The target is a hemerythrin HHE cation binding domain-containing protein from Alphaproteobacteria, possibly a single domain of it. The site is a largely helical surface where aromatic and small side chains lie among charged ones, and the binder is a 126-residue nanobody. All structures and changes in binding described here are computed predictions, not laboratory measurements.

Target sequence: MRGGERLQSGSAWEGGSRPDGGISKIGDACRSCLEQAIRKFETNHGRILTACEELEGLADGLPALPTNGSHLRLARRMGALLRDVHAEEEREILPVFASALGEEAVRDSVATLTEEHRTDEAFADEVCEVLMEWIAGERHHDAATLGYMLRGLFDNLRRHTARERDQLIGPACRRLASG

Starting nanobody: QVQLQESGGGLVQAGGSLRLSCAASGGNFDDLRMAWFRQAPGKAREFAAGISEDDGSTDYEDSVKGRFTISRDNAKNTMYLQMNSLKPEDTAVYYCAAFFKYRDPYTGKYTVKLYWGKGTQVTVSS

A model of the two together, with the target as the first chain:
Amino acid sequence: MRGGERLQSGSAWEGGSRPDGGISKIGDACRSCLEQAIRKFETNHGRILTACEELEGLADGLPALPTNGSHLRLARRMGALLRDVHAEEEREILPVFASALGEEAVRDSVATLTEEHRTDEAFADEVCEVLMEWIAGERHHDAATLGYMLRGLFDNLRRHTARERDQLIGPACRRLASG
Amino acid sequence: QVQLQESGGGLVQAGGSLRLSCAASGGNFDDLRMAWFRQAPGKAREFAAGISEDDGSTDYEDSVKGRFTISRDNAKNTMYLQMNSLKPEDTAVYYCAAFFKYRDPYTGKYTVKLYWGKGTQVTVSS
């Protein structure tokens, strides 16, 4: 574990005047880091959920393609978007949550979420490959197939972000509110 | 590889019920996102109902909501579509579809592929 806060909420200081190595609260610097990590998480969720709205609009309009060009942006950039978001989460955000909430307490959640990052990236690649073929006029898949693929992708991404909120952001916010 | 086999289609009177089954083999059924599509004569194939692989959440096309129920039995590797209050406009070939997730044991990379069944005919007479 990083030398994260080994201190839990400390009862010795609240019940007496004596410091000890008991449970401690998140210090001001650790609180600031966690709050920043929450904001980064939420900013990334916004980027993902905006893409989900575009995927849904694309699926709803098939066989017609959007006039605003969102299908082109999705086909070219969805994979990079997911990989950028997932890399930042794994490298910079999740470790802060693990330190603040306890490594053992979040270990299974982090492992499951990280595996979902890989499978969602692979799914996005497949969906975007088919979408690229559709855009190019190579209609190897009918509109029902592409639409189902698009819906599967945005459903997975929405569910993933909801799980991150429920398992990590929510607990972190409650920890910050209670000290 | 994943194979999907539909069964349970047939001829039924309007107002009647049928239960379709889709047996899956060749993959980990618990990891499959699955759906039923249908194709009426002279029409494009359309989504009817879907069920997620993780929490079993369901989604329905508006014209079948409240009449059709999708479910899965992971112990039997089978997805079902219970169709009640059938109407002549429900007449179609019904197709099972599934996403299969494969992890390459050499590279560790995931691949996600869509598979279709061959379809089963449902005919609703007036």

Residues are numbered sequentially along each chain, not by an antibody scheme. At the start, the target's Y148 lies against the nanobody's R33 and A35 in CDR1, F37 in the framework, and F99 and L114 in CDR3. The nanobody's D54 and D55, in CDR2, form salt bridges with target arginines, and its framework R45 pairs with the target's D142. Each variant is compared with the parent, meaning the best design so far.

The first variant, D55S+S57T+Y110W+V112L, greatly reduces predicted binding. In the parent, D55 pairs with the target's R159, which S57 only grazes. In CDR3, Y110 hydrogen-bonds to the target's E115 and rests on R118 and T119, while V112 covers the target's A122 and F123. Lost charge or added bulk could be responsible, but the variant cannot be placed reliably and the substitutions cannot be separated.

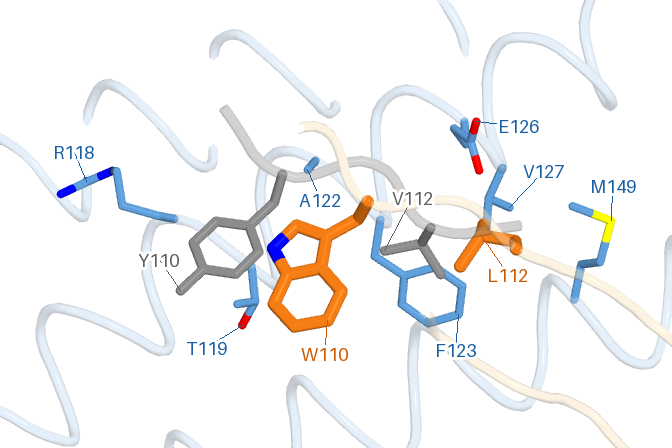
Y110W and V112L near the target's R118, T119, A122 and F123, with old side chains gray, new ones orange and target residues blue. In every panel, a dashed line is a polar contact in that particular model; the text counts only contacts that most of the models share.

With R33S, predicted affinity decreases sharply. The parent's arginine lies on the target's Y148 and hydrogen-bonds to N156, despite the nearby positive charge of the target's R159. Serine would relieve that repulsion but is probably too short to keep the contacts, and no dependable binding arrangement emerges.

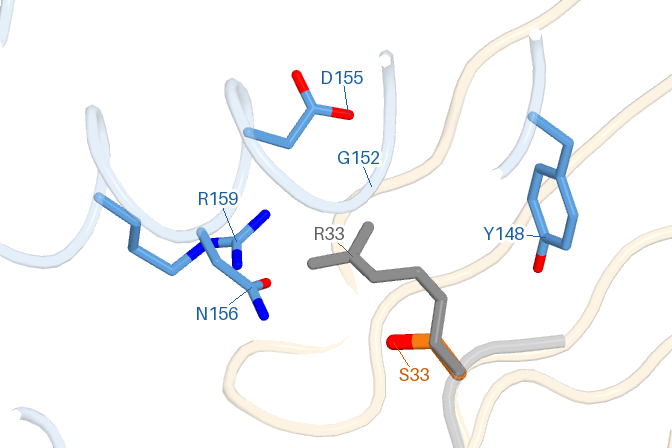
R33S overlaid on the parent's pose, beside the target's Y148, N156 and R159.

Predicted binding is also far weaker for F99L+Y110N. The parent's F99 meets the target's F123, Y148 and M149, and its Y110 reaches E115, R118 and T119. Both aromatic rings give way to smaller side chains, but with the variant's placement uncertain, neither loss can be singled out.

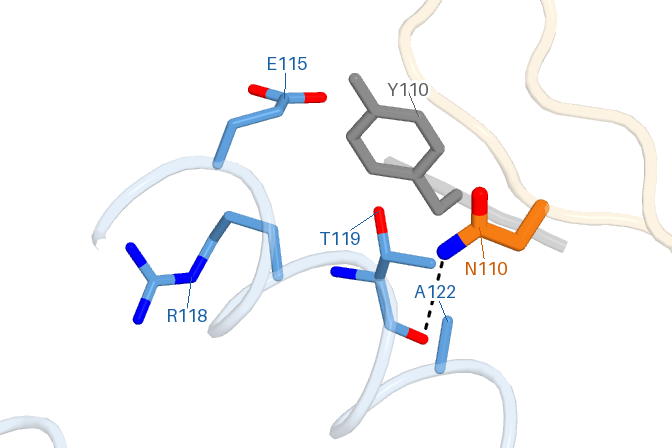
Y110N with the target's E115, R118, T119 and A122.

A97K brings a large decrease in predicted affinity. This alanine at the base of CDR3 just brushes the target's Y148. No convincing complex is modelled with lysine, whose long, charged side chain may be hard to accommodate beside the ring.

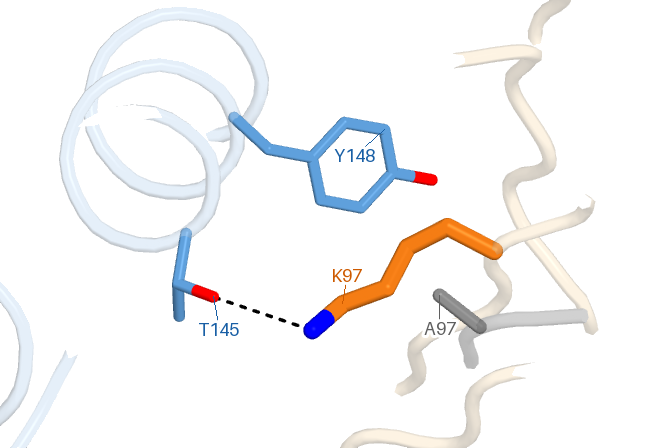
A97K near the target's T145 and Y148.

In S57F+F99Y+Y110H+V112I, predicted binding is strongly reduced. The variant puts a ring near the target's R159, adds a hydroxyl where the parent meets F123, Y148 and M149, and alters the side chains facing E115 and A122. Any of these might disturb the fit, and the bound geometry is too uncertain to say which.

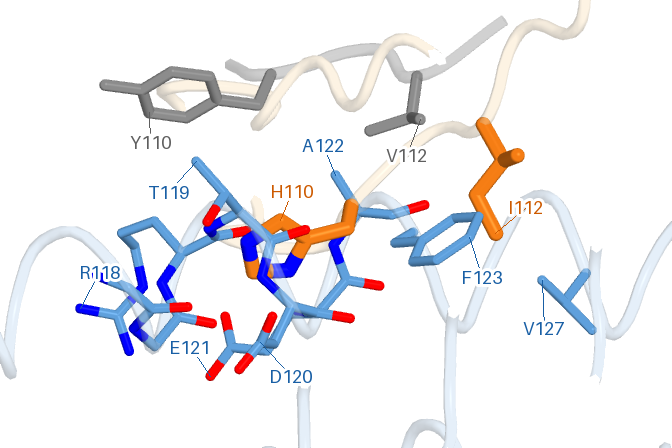
Y110H and V112I overlaid on the parent's pose, near the target's R118, T119, A122 and F123.

R33V lowers predicted affinity steeply. Valine is more hydrophobic than serine, yet it too leaves the nanobody without a reliable placement. Together the two results suggest that arginine's reach and polar tip, which engage the target's Y148 and N156, outweigh any repulsion from R159.

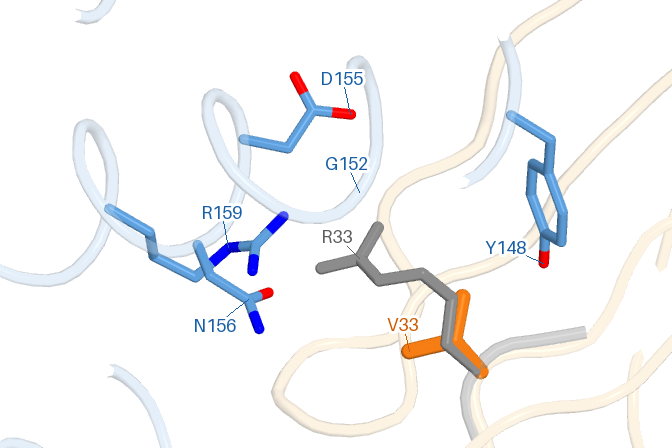
R33V overlaid on the parent's pose, with the target's Y148, D155, N156 and R159.

For A35R, predicted binding is greatly reduced. The alanine sits directly against the target's Y148, where an arginine probably lacks room, although no trustworthy structure confirms this. The starting design is still the parent.

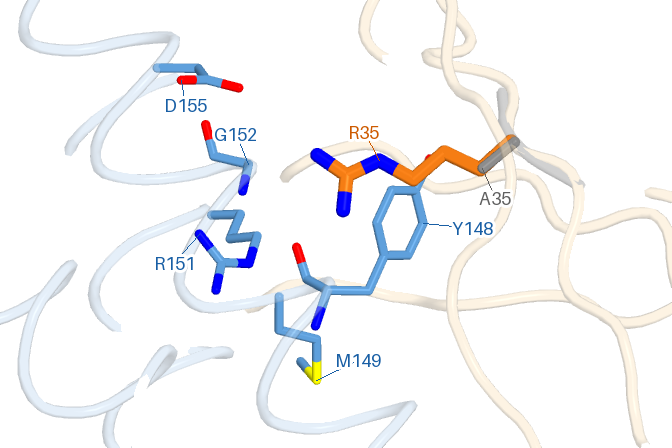
A35R overlaid on the parent's pose, near the target's Y148, R151 and D155.

With S52N, predicted affinity increases greatly. The CDR2 serine scarcely reaches the target's R159, whereas asparagine lies against it and hydrogen-bonds to the target's D155. A slightly longer polar side chain appears to close a gap. This variant becomes the parent.

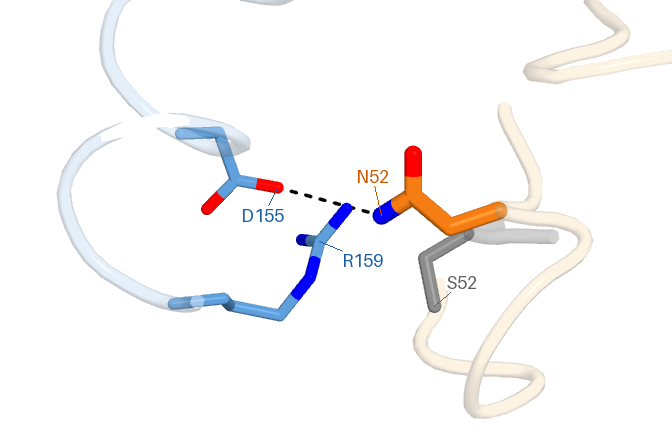
S52N beside the target's D155 and R159.

R33S+F99L sharply reduces predicted binding. In this parent, R33 rests on the target's G152 and forms a salt bridge with D155, while F99 still meets the target's F123, Y148 and M149. The variant has no well-defined pose. The earlier result for R33S alone suggests that losing the arginine could be enough to explain this.

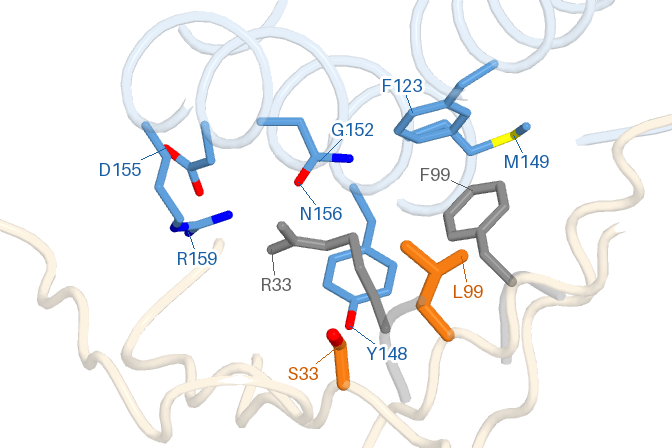
R33S and F99L among the target's F123, Y148, M149, G152 and D155.

Predicted binding is improved by D54E+T111S, and both substitutions are carried forward. The glutamate keeps the salt bridge to the target's R163, gives up the one to R159 and approaches the like-charged E116. The nanobody's S57 gains a hydrogen bond to the target's R159, while its R33 loses contact with the target's G152. Position 111 only skims the target's A122 before and after, so the CDR2 rearrangement is a plausible cause, though not an isolated one.

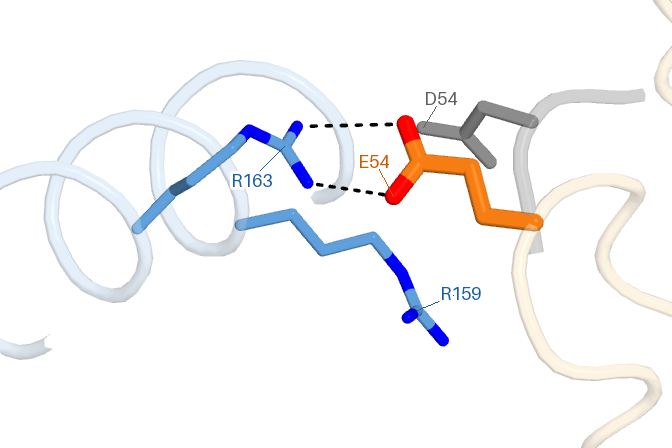
D54E with the target's R159 and R163.

Predicted affinity decreases with D55V+S57D. Valine gives up position 55's salt bridge to the target's R159 and finds no lasting contact. The nanobody's D57 replaces a hydrogen bond with a salt bridge to that same arginine, and its E54 gains one too. These do not appear to compensate, suggesting that the placement of the charge matters.

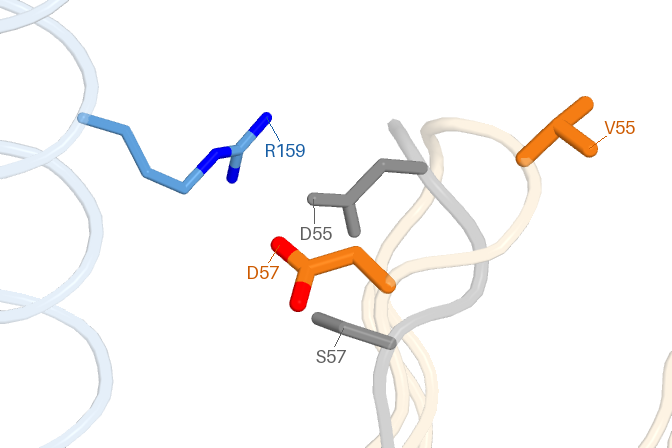
D55V and S57D around the target's R159.

K101R causes a large reduction in predicted binding. Neither lysine nor arginine at this CDR3 position touches the target consistently. Elsewhere, the nanobody's K113 loses its packing and salt bridge with the target's E126, while its R33 gains a hydrogen bond to the backbone of the target's G152. The cost may therefore be indirect, arising from a shift in CDR3.

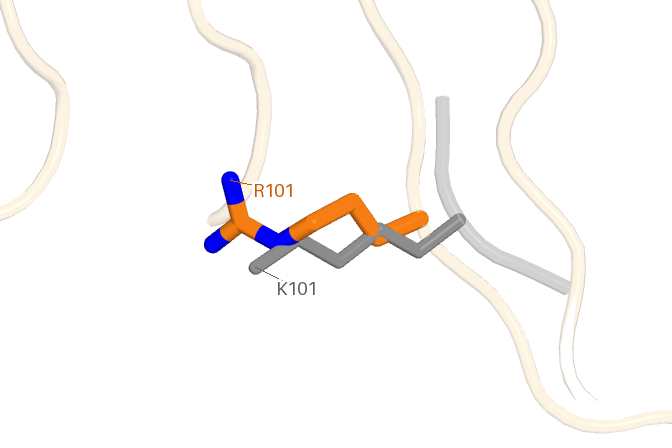
K101R, with no target residue close enough to be drawn.

F99L on its own increases predicted affinity and passes into the parent. Leucine keeps contact with the target's F123 and Y148 but withdraws from M149 and G152, and the nanobody's R33 gains a hydrogen bond to the G152 backbone. The smaller side chain may let its neighbours settle better. The earlier losses involving F99L thus probably reflect the accompanying Y110N or R33S, although the parents differ.

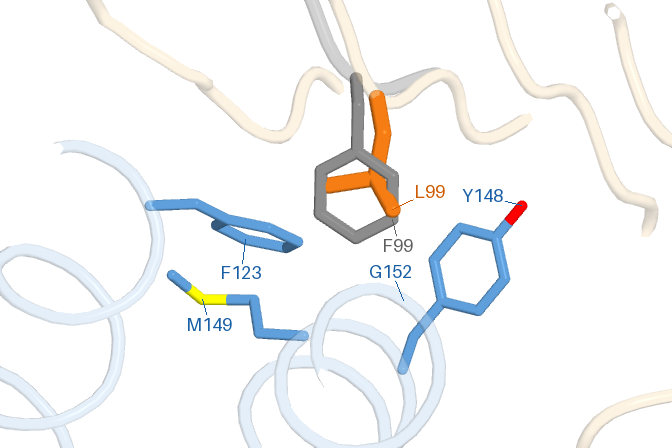
F99L with the target's F123, Y148, M149 and G152.

With D31I+E53W+K101R+Y102T, predicted binding is improved, and all four substitutions are kept. In this parent K101 already rests on the target's T119, and arginine adds a hydrogen bond to it. Positions 31, 53 and 102 make no persistent target contact before or after. The nanobody's L32 now reaches the target's T119, and its R33 lies against G152 and D155, but the hydrogen bonds from R33 to the target's G152 and from N52 to the target's D155 disappear. No single substitution can be credited, though the contrast with K101R alone suggests that its effect depends on its surroundings.

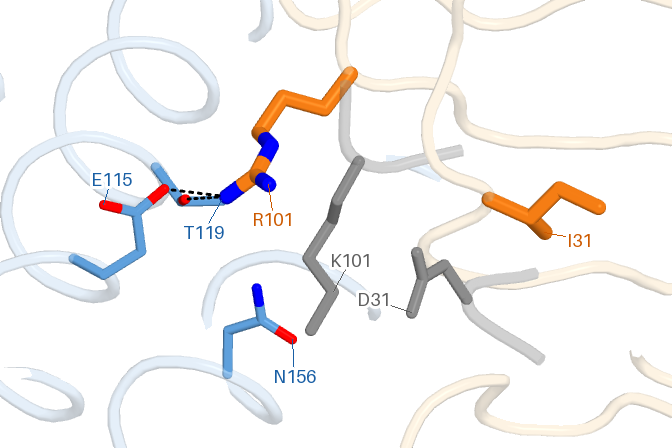
K101R and D31I with the target's E115, T119 and N156.

L114F leaves predicted binding essentially unchanged, and the parent keeps its leucine. Either side chain meets the target's T145, Y148 and M149. The nanobody's L99 gains contact with the target's M149 while its R45 loses contact with A144, so the ring seems to offer no net benefit.

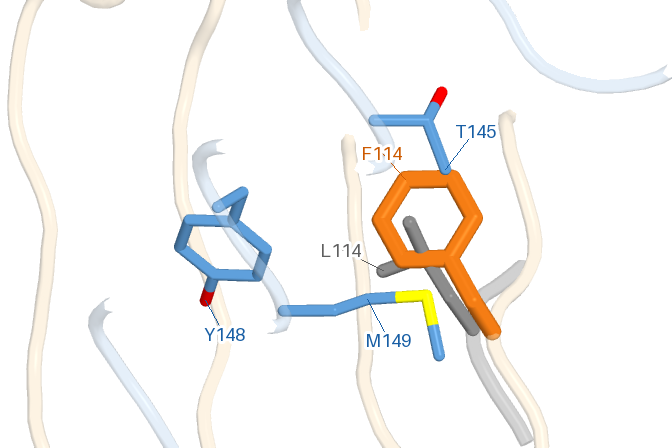
L114F beside the target's T145, Y148 and M149.

The best design overall carries D31I+S52N+E53W+D54E+F99L+K101R+Y102T+T111S. Its predicted binding is greatly improved over the start, and its interface is modelled with confidence.

Final nanobody: QVQLQESGGGLVQAGGSLRLSCAASGGNFDILRMAWFRQAPGKAREFAAGINWEDGSTDYEDSVKGRFTISRDNAKNTMYLQMNSLKPEDTAVYYCAALFRTRDPYTGKYSVKLYWGKGTQVTVSS

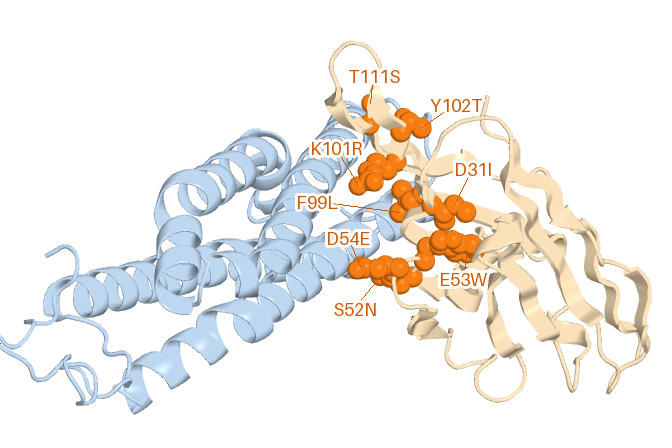
The final complex, with the target pale blue, the nanobody pale orange and side chains that differ from the start as orange spheres.

Against this target, the predictions favor a close nonpolar fit around F123, Y148 and M149, supplied by the nanobody's A35, F37, L99, V112 and L114, with its W116 on the target's A144 and T145. Alanine is preferred to a long, positive side chain at 35 and 97. Leucine is favored over phenylalanine at 99, and either serves at 114.

Around this core, the predictions favor polar side chains with the reach to meet their partners. The nanobody's R33 engages the target's D155 and N156, its E54 meets R163, and its D55 and S57 hold R159. Asparagine is favored over serine at 52, although its hydrogen bond does not persist. The nanobody's R45, Y110 and K113 meet the target's D142, E115 and E126 respectively, while R101, on the target's T119, is supported only together with its accompanying substitutions. The predictions argue against shortening R33, against moving the acid from 55 to 57 and, less directly, against replacing Y110.